# Nanobody recognition of a glucitol/sorbitol-specific IIA component

The target was the glucitol/sorbitol-specific IIA component of a phosphotransferase system from Clostridia. Its site combined helices bearing both hydrophobic and charged side chains with neighbouring strands and loops.

Target sequence: MMKYEVTVVDIGELAKKFFNEGTVVLFSKKEMPLEMKEISVMHNGGKLYEDIKAGDKLYIGEKVYTVTAVGEKANSNLRLMGHVCLKFDNEKSAKMPGYIHLERDSEPFCIEIGQKIRVES

Starting nanobody: EVQLVESGGGLVQPGGSLTLSCAASGFTIRGYDMAWYRQAPGKKRELVAYIFPNGLAAYMKSVKGRFTISRDNAKNSVYLQMNSLRAEDTAVYYCAALDLATLIIYWGQGTLVTVSS

Modelled complex:
Amino acid sequence: MMKYEVTVVDIGELAKKFFNEGTVVLFSKKEMPLEMKEISVMHNGGKLYEDIKAGDKLYIGEKVYTVTAVGEKANSNLRLMGHVCLKFDNEKSAKMPGYIHLERDSEPFCIEIGQKIRVES
Amino acid sequence: EVQLVESGGGLVQPGGSLTLSCAASGFTIRGYDMAWYRQAPGKKRELVAYIFPNGLAAYMKSVKGRFTISRDNAKNSVYLQMNSLRAEDTAVYYCAALDLATLIIYWGQGTLVTVSS
């Protein structure tokens, strides 16, 4: 079941450095605070049809990652602002309310403008 | 009460150096992402340098190679070493503590850096 799909429309100057640290700051371009611009992966907006839960699959282009934990505010932040902090750290319990934790791939990933970010059950 | 207090600003000639300090109180910086921002007259506040809780740093292209951000968790402080200063670096510099999960940014009051002959 598809829960969420957005298209990347802009990428802050430092966002790839954050990727190397296992962090993606996802934000709707419309809702993004100016101070967060340079660390964010910005998207065109999309509806969250159902809450994201541990065990769901997150896709960045062709790459897939299992969700390992979801903070208590992550789904509401996605609905309200298109915002979530993705942590690719294999954590099985949420470290912060606005985080979604995912399995860590051994390879660095590259996000480019035009790619889709999707979540499916 | 959460406070960030910047110091070390002043007047400096082009090519000169300055060290900015940021002392935190009311919380420990150990678990926070920390950053320096700046705001030049008539411009929007912009990110300068960013430092992760583990000490790894990232720099905007305009300052990379000239500025170094560092943190000392034991002293609850963050620093910005600025070398090879240019007139375009003239701005009020702000220390920030960022909570990316909640979007709360704690700001200092700022310290003025003027780069002029």
């Amino acid at each position: 079941m598809m829960k969420y799909e957005v298209t990347v429309v802009d990428i802050g100057e430092l966002a790839k450095k954050f990727f190397n640290e296992g962090t993606v700051v996802l934000f709707s371009k419309k809702e993004m605070p100016l101070e967060m611009k340079e660390i964010s992966v910005m998207h065109n907006g999309g509806k969250l049809y159902e809450d994201i839960k541990a065990g769901d699959k997150l896709y960045i282009g062709e790459k897939v990652y299992t969700v390992t934990a979801v903070g208590e505010k992550a789904n509401s932040n996605l609905r309200l602002m298109g915002h979530v902090c993705l942590k690719f750290d294999n954590e099985k319990s949420a470290k912060m309310p606005g985080y979604i934790h995912l399995e860590r791939d051994s390879e660095p990933f590259c996000i480019e403008i035009g790619q889709k970010i999707r979540v499916e059950s | 009460e959460v406070q960030l207090v910047e110091s070390g600003g002043g007047l400096v000639q082009p090519g000169g150096s300055l060290t900015l300090s940021c002392a935190a109180s009311g919380f420990t910086i150990r678990g926070y992402d920390m950053a320096w921002y700046r705001q030049a007259p008539g411009k929007k506040r912009e990110l300068v340098a960013y430092i992760f809780p583990n000490g790894l740093a990232a720099y905007m292209k305009s300052v990379k190679g000239r500025f170094t951000i560092s943190r000392d968790n034991a002293k609850n402080s963050v620093y910005l070493q600025m070398n090879s200063l240019r007139a375009e670096d003239t701005a009020v510099y702000y220390c920030a503590a960022l909570d990316l999960a909640t979007l709360i940014i704690y700001w200092g009051q700022g310290t003025l850096v003027t780069v002029s002959s």

Numbering runs sequentially along each chain, without an antibody scheme. All structures and outcomes were computed, not measured, and real binding may differ.

Initially, the binder's CDR2 covered target Leu14, Lys17, Phe18 and Glu21, while CDR3 reached target Phe27, Met36, Asn77 and His83. Framework residues clustered around target Glu35. Each variant was made from, and compared with, the best design so far, called the incumbent.

## 1. Asn54→Ser

Predicted binding was unchanged. Asn54 in CDR2 had hydrogen-bonded to target Glu21, which the shorter serine scarcely reached. The bond apparently contributed little, perhaps because water could replace it.

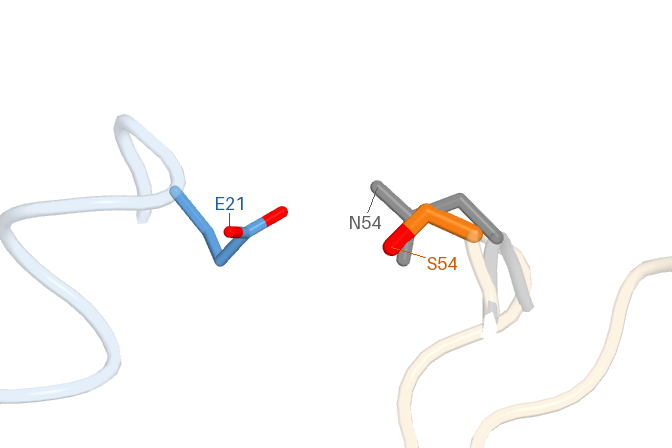
Asn54→Ser beside target Glu21, with the old side chain gray, the new one orange and target residues blue. Only one of the repeated predictions is pictured each time, with dashes for its possible hydrogen bonds; some don't hold up in repeat predictions, and the text doesn't count them.

## 2. Tyr50→Ile/Ala58→Tyr

This CDR2 pair was predicted to be neutral. Isoleucine kept Tyr50's contact with target Phe18 but lost Ile39, while the new tyrosine added Phe18 to alanine's contacts with target Leu14 and Lys17. Binder Phe52 lost target Glu21, and binder Lys64 approached the likewise positive Lys17. Gains and losses may have cancelled.

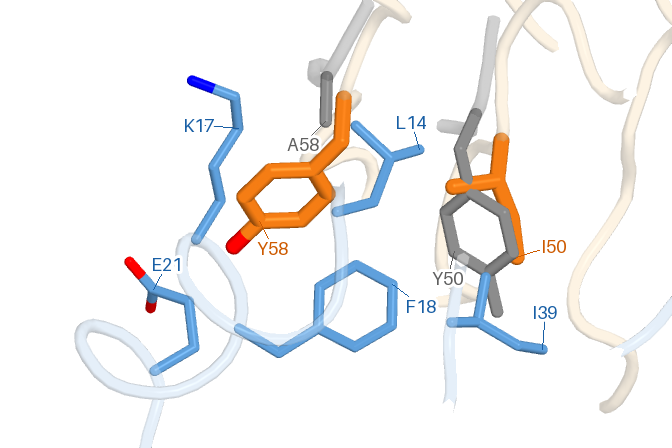
Tyr50→Ile/Ala58→Tyr among target Leu14, Lys17, Phe18, Glu21 and Ile39.

## 3. Tyr50→Ser/Phe52→Gly

Computed binding went down. Both CDR2 rings had rested against target Phe18, whereas serine only grazed it and glycine made no lasting contact. Binder Leu100 gained target Val25, but this probably could not repay the lost hydrophobic cover. Neither mutation was isolated.

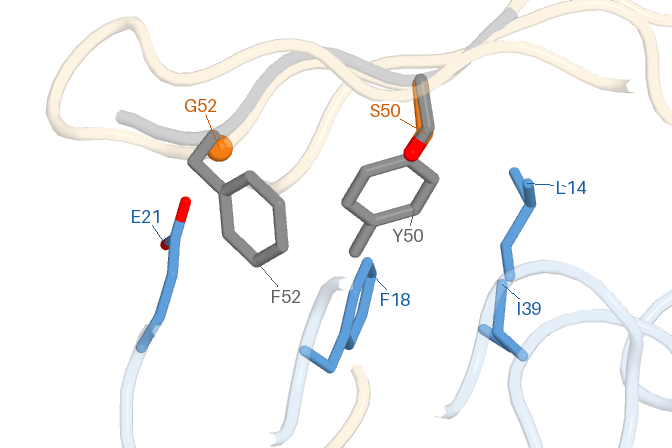
Tyr50→Ser/Phe52→Gly facing target Leu14, Phe18, Glu21 and Ile39.

## 4. Tyr50→Ile/Phe52→Trp

The modelled interface held level. Both replacements stayed against target Phe18, and the broad indole also reached target Lys17. Target Ile39 exchanged binder position 50 for Leu100, while binder Leu56 lost target Glu21. Hydrophobic replacements seemed to preserve what serine and glycine had not.

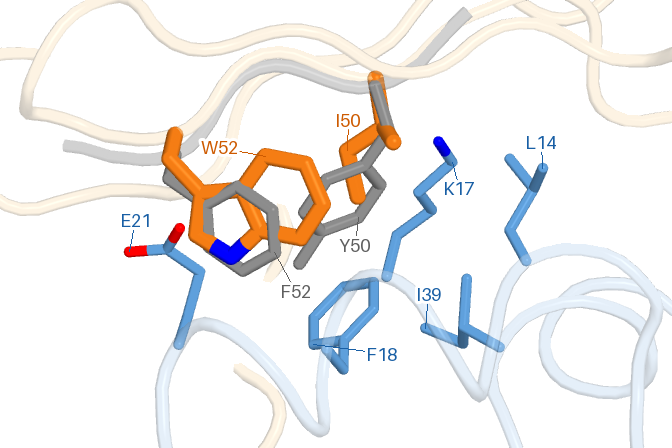
Tyr50→Ile/Phe52→Trp with target Leu14, Lys17, Phe18, Glu21 and Ile39.

## 5. Tyr50→Arg/Leu100→Gly

Predicted binding was sharply reduced. In CDR3, Leu100 had touched target Met36 and formed a backbone hydrogen bond to target His83. The variant could not be placed reliably, so its contacts were unknown. A charge beside target Phe18, a more flexible CDR3, or both could have been responsible.

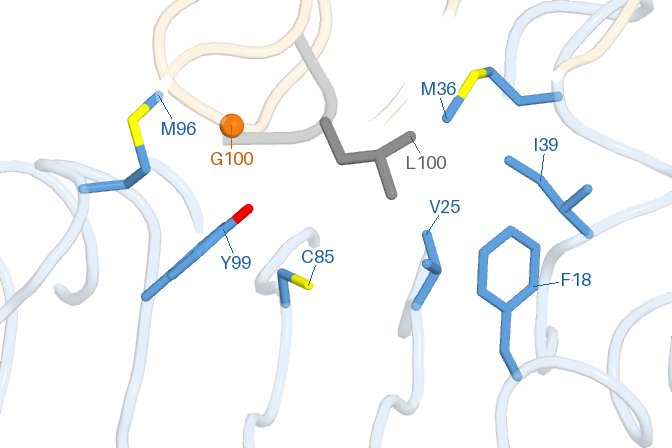
Leu100→Gly amid target Phe18, Val25, Met36, Ile39 and Cys85.

## 6. Ala57→Met

Computed binding stayed about the same. Alanine and methionine alike only brushed target Lys17, suggesting that extra length at this CDR2 position found nothing to bury.

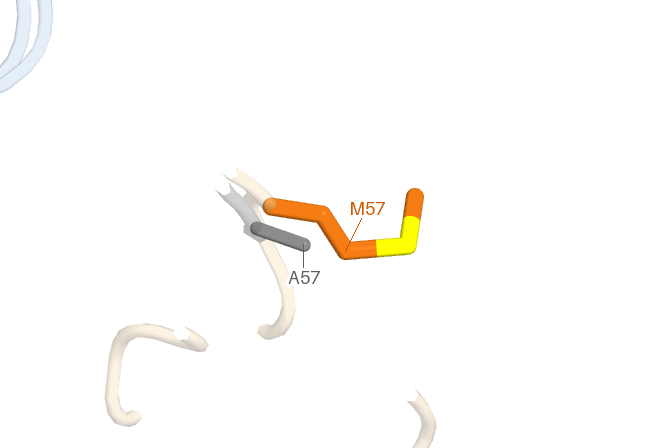
Ala57→Met, with no target residue near enough to draw.

## 7. Phe52→Tyr

This mutation was predicted to be neutral. The hydroxylated ring kept target Phe18 and traded Glu21 for Thr23. Binder Leu103 gained target Met36, while binder Lys64 neared target Lys17. Retaining hydrophobic contact with Phe18 plausibly mattered more than these peripheral shifts.

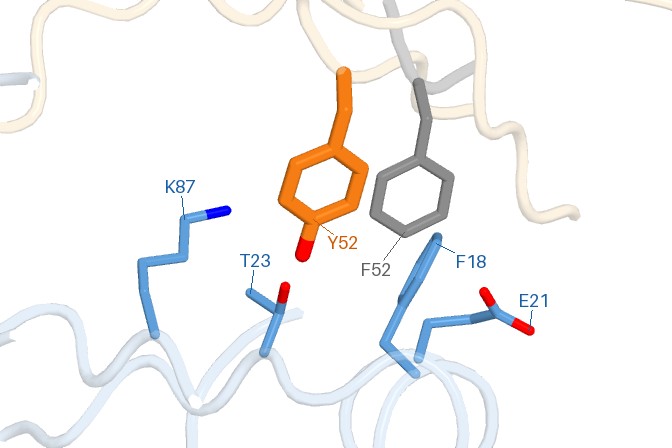
Phe52→Tyr near target Phe18, Glu21, Thr23 and Lys87.

## 8. Asp99→Phe

Predicted binding did not shift appreciably. This CDR3 aspartate had been at the fringe of target Met96, and phenylalanine found no consistent partner. Added hydrophobicity presumably offered little without a surface to meet.

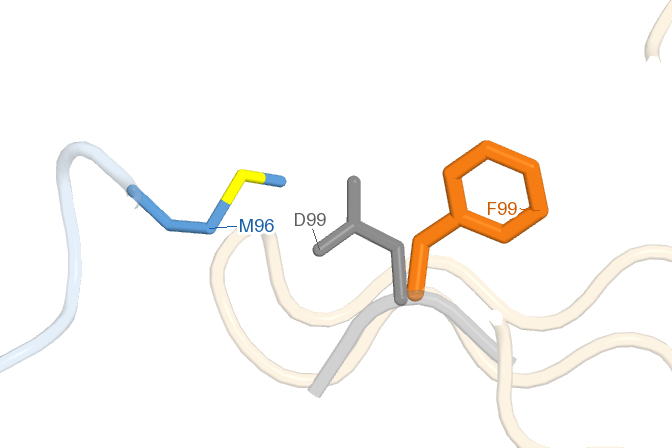
Asp99→Phe near target Met96.

## 9. Tyr50→Val

The modelled interface neither improved nor deteriorated. Valine retained target Phe18 but lost Ile39, and binder Leu100 picked up target Val25. An aromatic ring thus appeared dispensable at position 50, where a small branched hydrophobe sufficed.

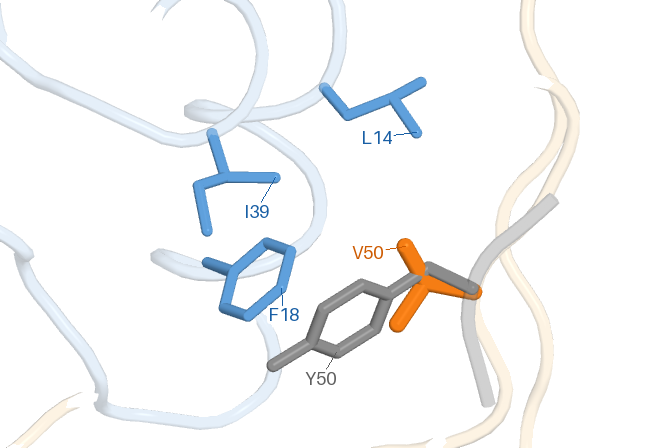
Tyr50→Val beside target Leu14, Phe18 and Ile39.

## 10. Ala58→Asp/Ile105→His

Computed binding was essentially unchanged. Like alanine, aspartate lay against target Leu14 and Lys17, forming no salt bridge despite the opposite charge nearby. In CDR3, histidine settled against target Met36, which isoleucine had only skimmed, without evident net benefit.

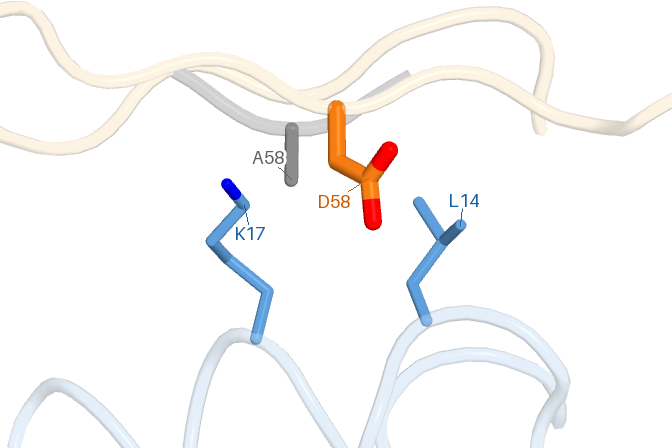
Ala58→Asp against target Leu14 and Lys17.

## 11. Ala58→Phe/Leu103→Thr

The pair was predicted to diminish binding greatly, leaving the starting design as incumbent. Leu103 in CDR3 had contacted target Phe27, Met81 and His83, but no dependable arrangement emerged for the variant. Since tyrosine had been tolerated at binder position 58, the polar, β-branched threonine was a plausible cause. That tyrosine had come with Tyr50→Ile, however, so crowding by phenylalanine remained possible.

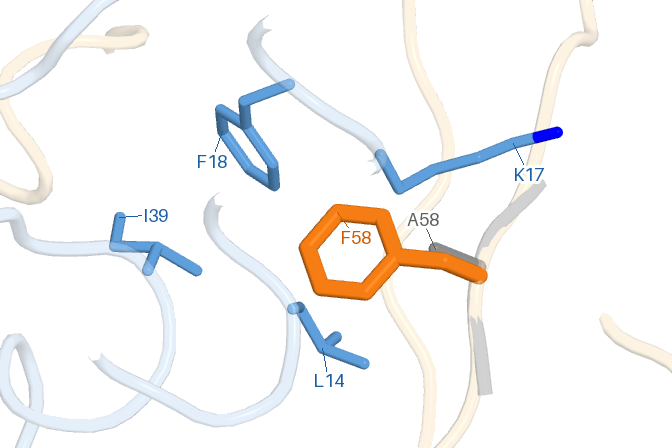
Ala58→Phe, superimposed on the earlier design's pose, with target Leu14, Lys17, Phe18 and Ile39.

## 12. Phe52→Ile

Predicted binding improved, and this variant became the incumbent. Isoleucine kept target Phe18 while losing Glu21. Binder Leu56 and Ala58 now also met Phe18, and binder Leu103 reached target Met36. The compact side chain may have let CDR2 close around the target's ring better than the aromatic residues had.

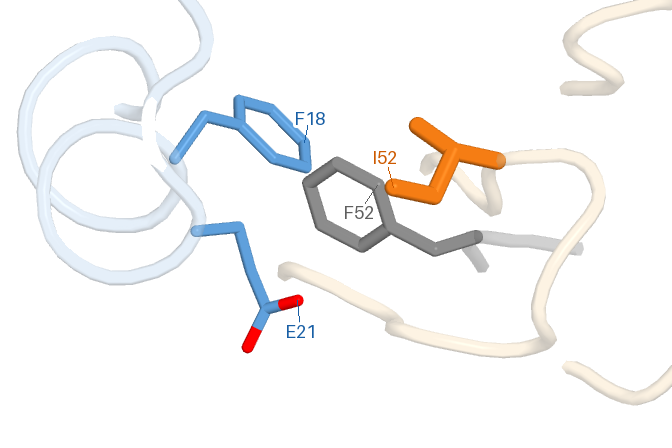
Phe52→Ile beside target Phe18 and Glu21.

## 13. Tyr59→Ser/Ala101→Ser

Computed binding went up, and both mutations were carried forward. Position 59 in CDR2 was marginal to the interface before and after. In CDR3, Ser101 preserved alanine's backbone hydrogen bond to target Asn77 and its contact with Pro97, adding a hydrogen bond to the backbone of target Gly98. That bond was the likelier explanation, although neither mutation was tested alone.

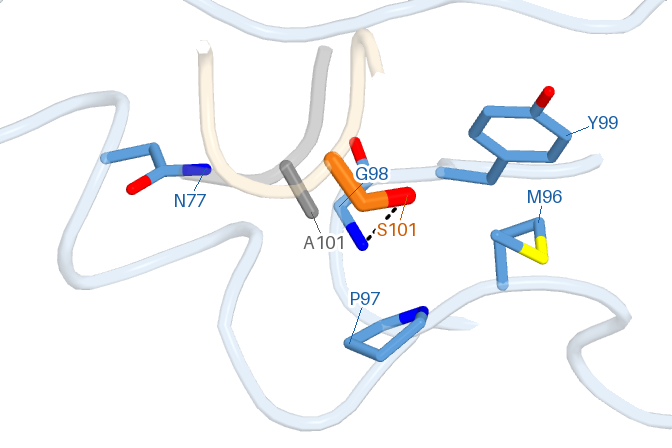
Ala101→Ser with target Asn77, Met96, Pro97, Gly98 and Tyr99.

## 14. Leu98→Gly

The modelled interface deteriorated severely. Leu98 in CDR3 had leaned on target Met36, whereas glycine held no stable contact. Binder Leu103 and Ile105 also lost Met36, although framework Leu47 gained target Glu38. The spreading losses suggested that leucine supported the shape of the loop.

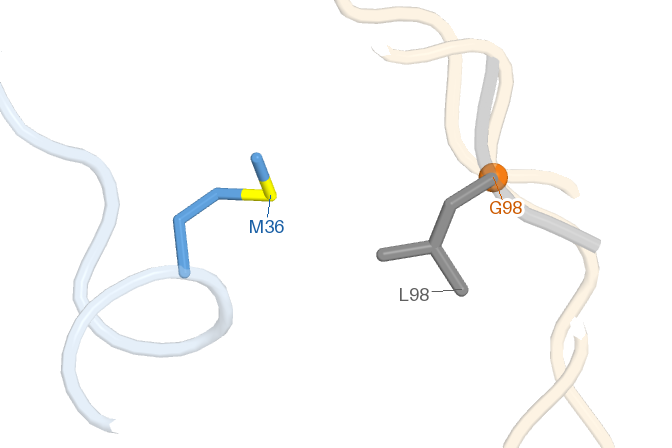
Leu98→Gly beside target Met36.

## 15. Leu100→Phe/Ser101→Trp

These mutations were predicted to be deleterious. Phenylalanine spread across target Val25, Met36, Ile39 and His83, but the backbone hydrogen bond to His83 disappeared. Tryptophan reached target Lys73 and kept the Asn77 bond while forfeiting the one to Gly98. Extra bulk apparently failed to compensate for well-placed hydrogen bonds.

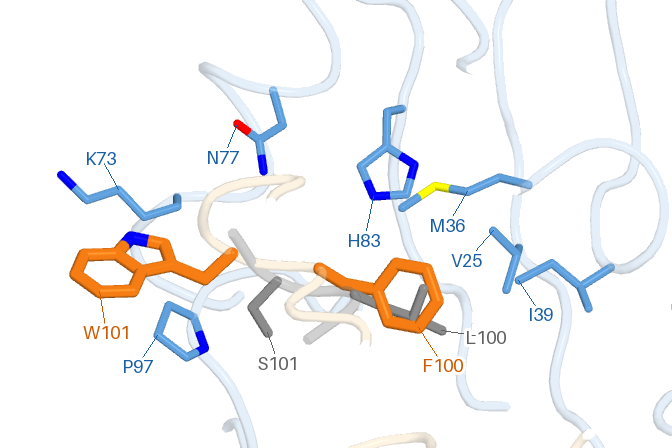
Leu100→Phe/Ser101→Trp among target Val25, Met36, Ile39, Lys73, Asn77, His83 and Pro97.

## 16. Leu103→Ala

This mutation was predicted to boost binding and was retained. Alanine kept target Phe27 but gave up Met36, Met81 and His83. Binder Leu100 gained target Val25 and Cys85, and binder Ser101 exchanged target Pro97 for Met96. Binder Leu98 and Leu100 both left Met36. A small nonpolar residue may have allowed CDR3 to settle against the target's strands.

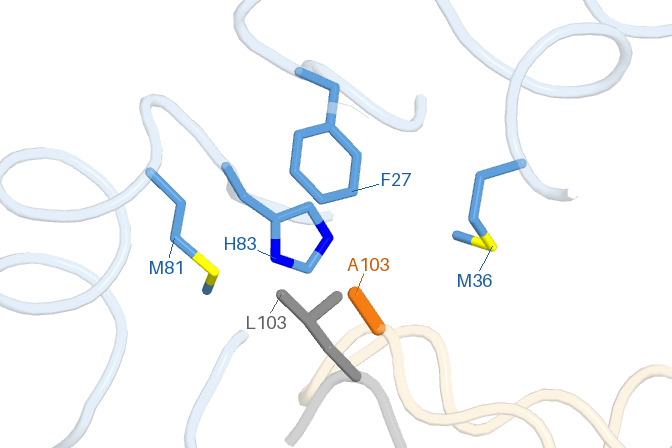
Leu103→Ala facing target Phe27, Met36, Met81 and His83.

## The final design and the target's preferences

The best design carried Phe52→Ile/Tyr59→Ser/Ala101→Ser/Leu103→Ala. Its predicted binding was greatly improved over the start, and its interface was modelled with confidence.

Final sequence: EVQLVESGGGLVQPGGSLTLSCAASGFTIRGYDMAWYRQAPGKKRELVAYIIPNGLAASMKSVKGRFTISRDNAKNSVYLQMNSLRAEDTAVYYCAALDLSTAIIYWGQGTLVTVSS

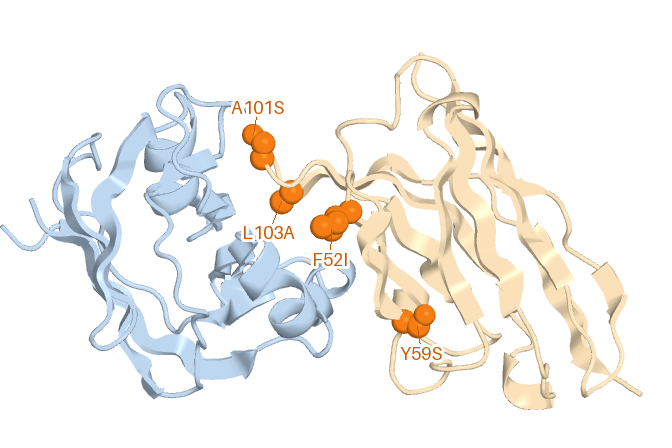
The final complex, with the target pale blue, the binder pale orange and side chains differing from the start as orange spheres.

Around target Phe18, the predictions favored hydrophobic cover from binder positions 50, 52, 56 and 58. Isoleucine was the best residue tried at 52, while 50 accepted tyrosine, isoleucine or valine.

In CDR3, they favored leucine at 100, with its backbone bond to target His83, serine at 101, bonded to target Asn77 and Gly98, and alanine at 103. Leucine was preferred to glycine at 98, probably for loop support, since its direct contact was absent from the final design.

The framework supplied Tyr37, Arg45 and Trp107 around target Glu35, with arginine forming a salt bridge. These contacts persisted but were never tested by mutation.

The predictions disfavored stripping both binder positions 50 and 52, enlarging 100 and 101 together, and every variant that introduced glycine. They also weighed against pairing phenylalanine at 58 with threonine at 103. Overall, they favored compact, closely fitting side chains over added bulk.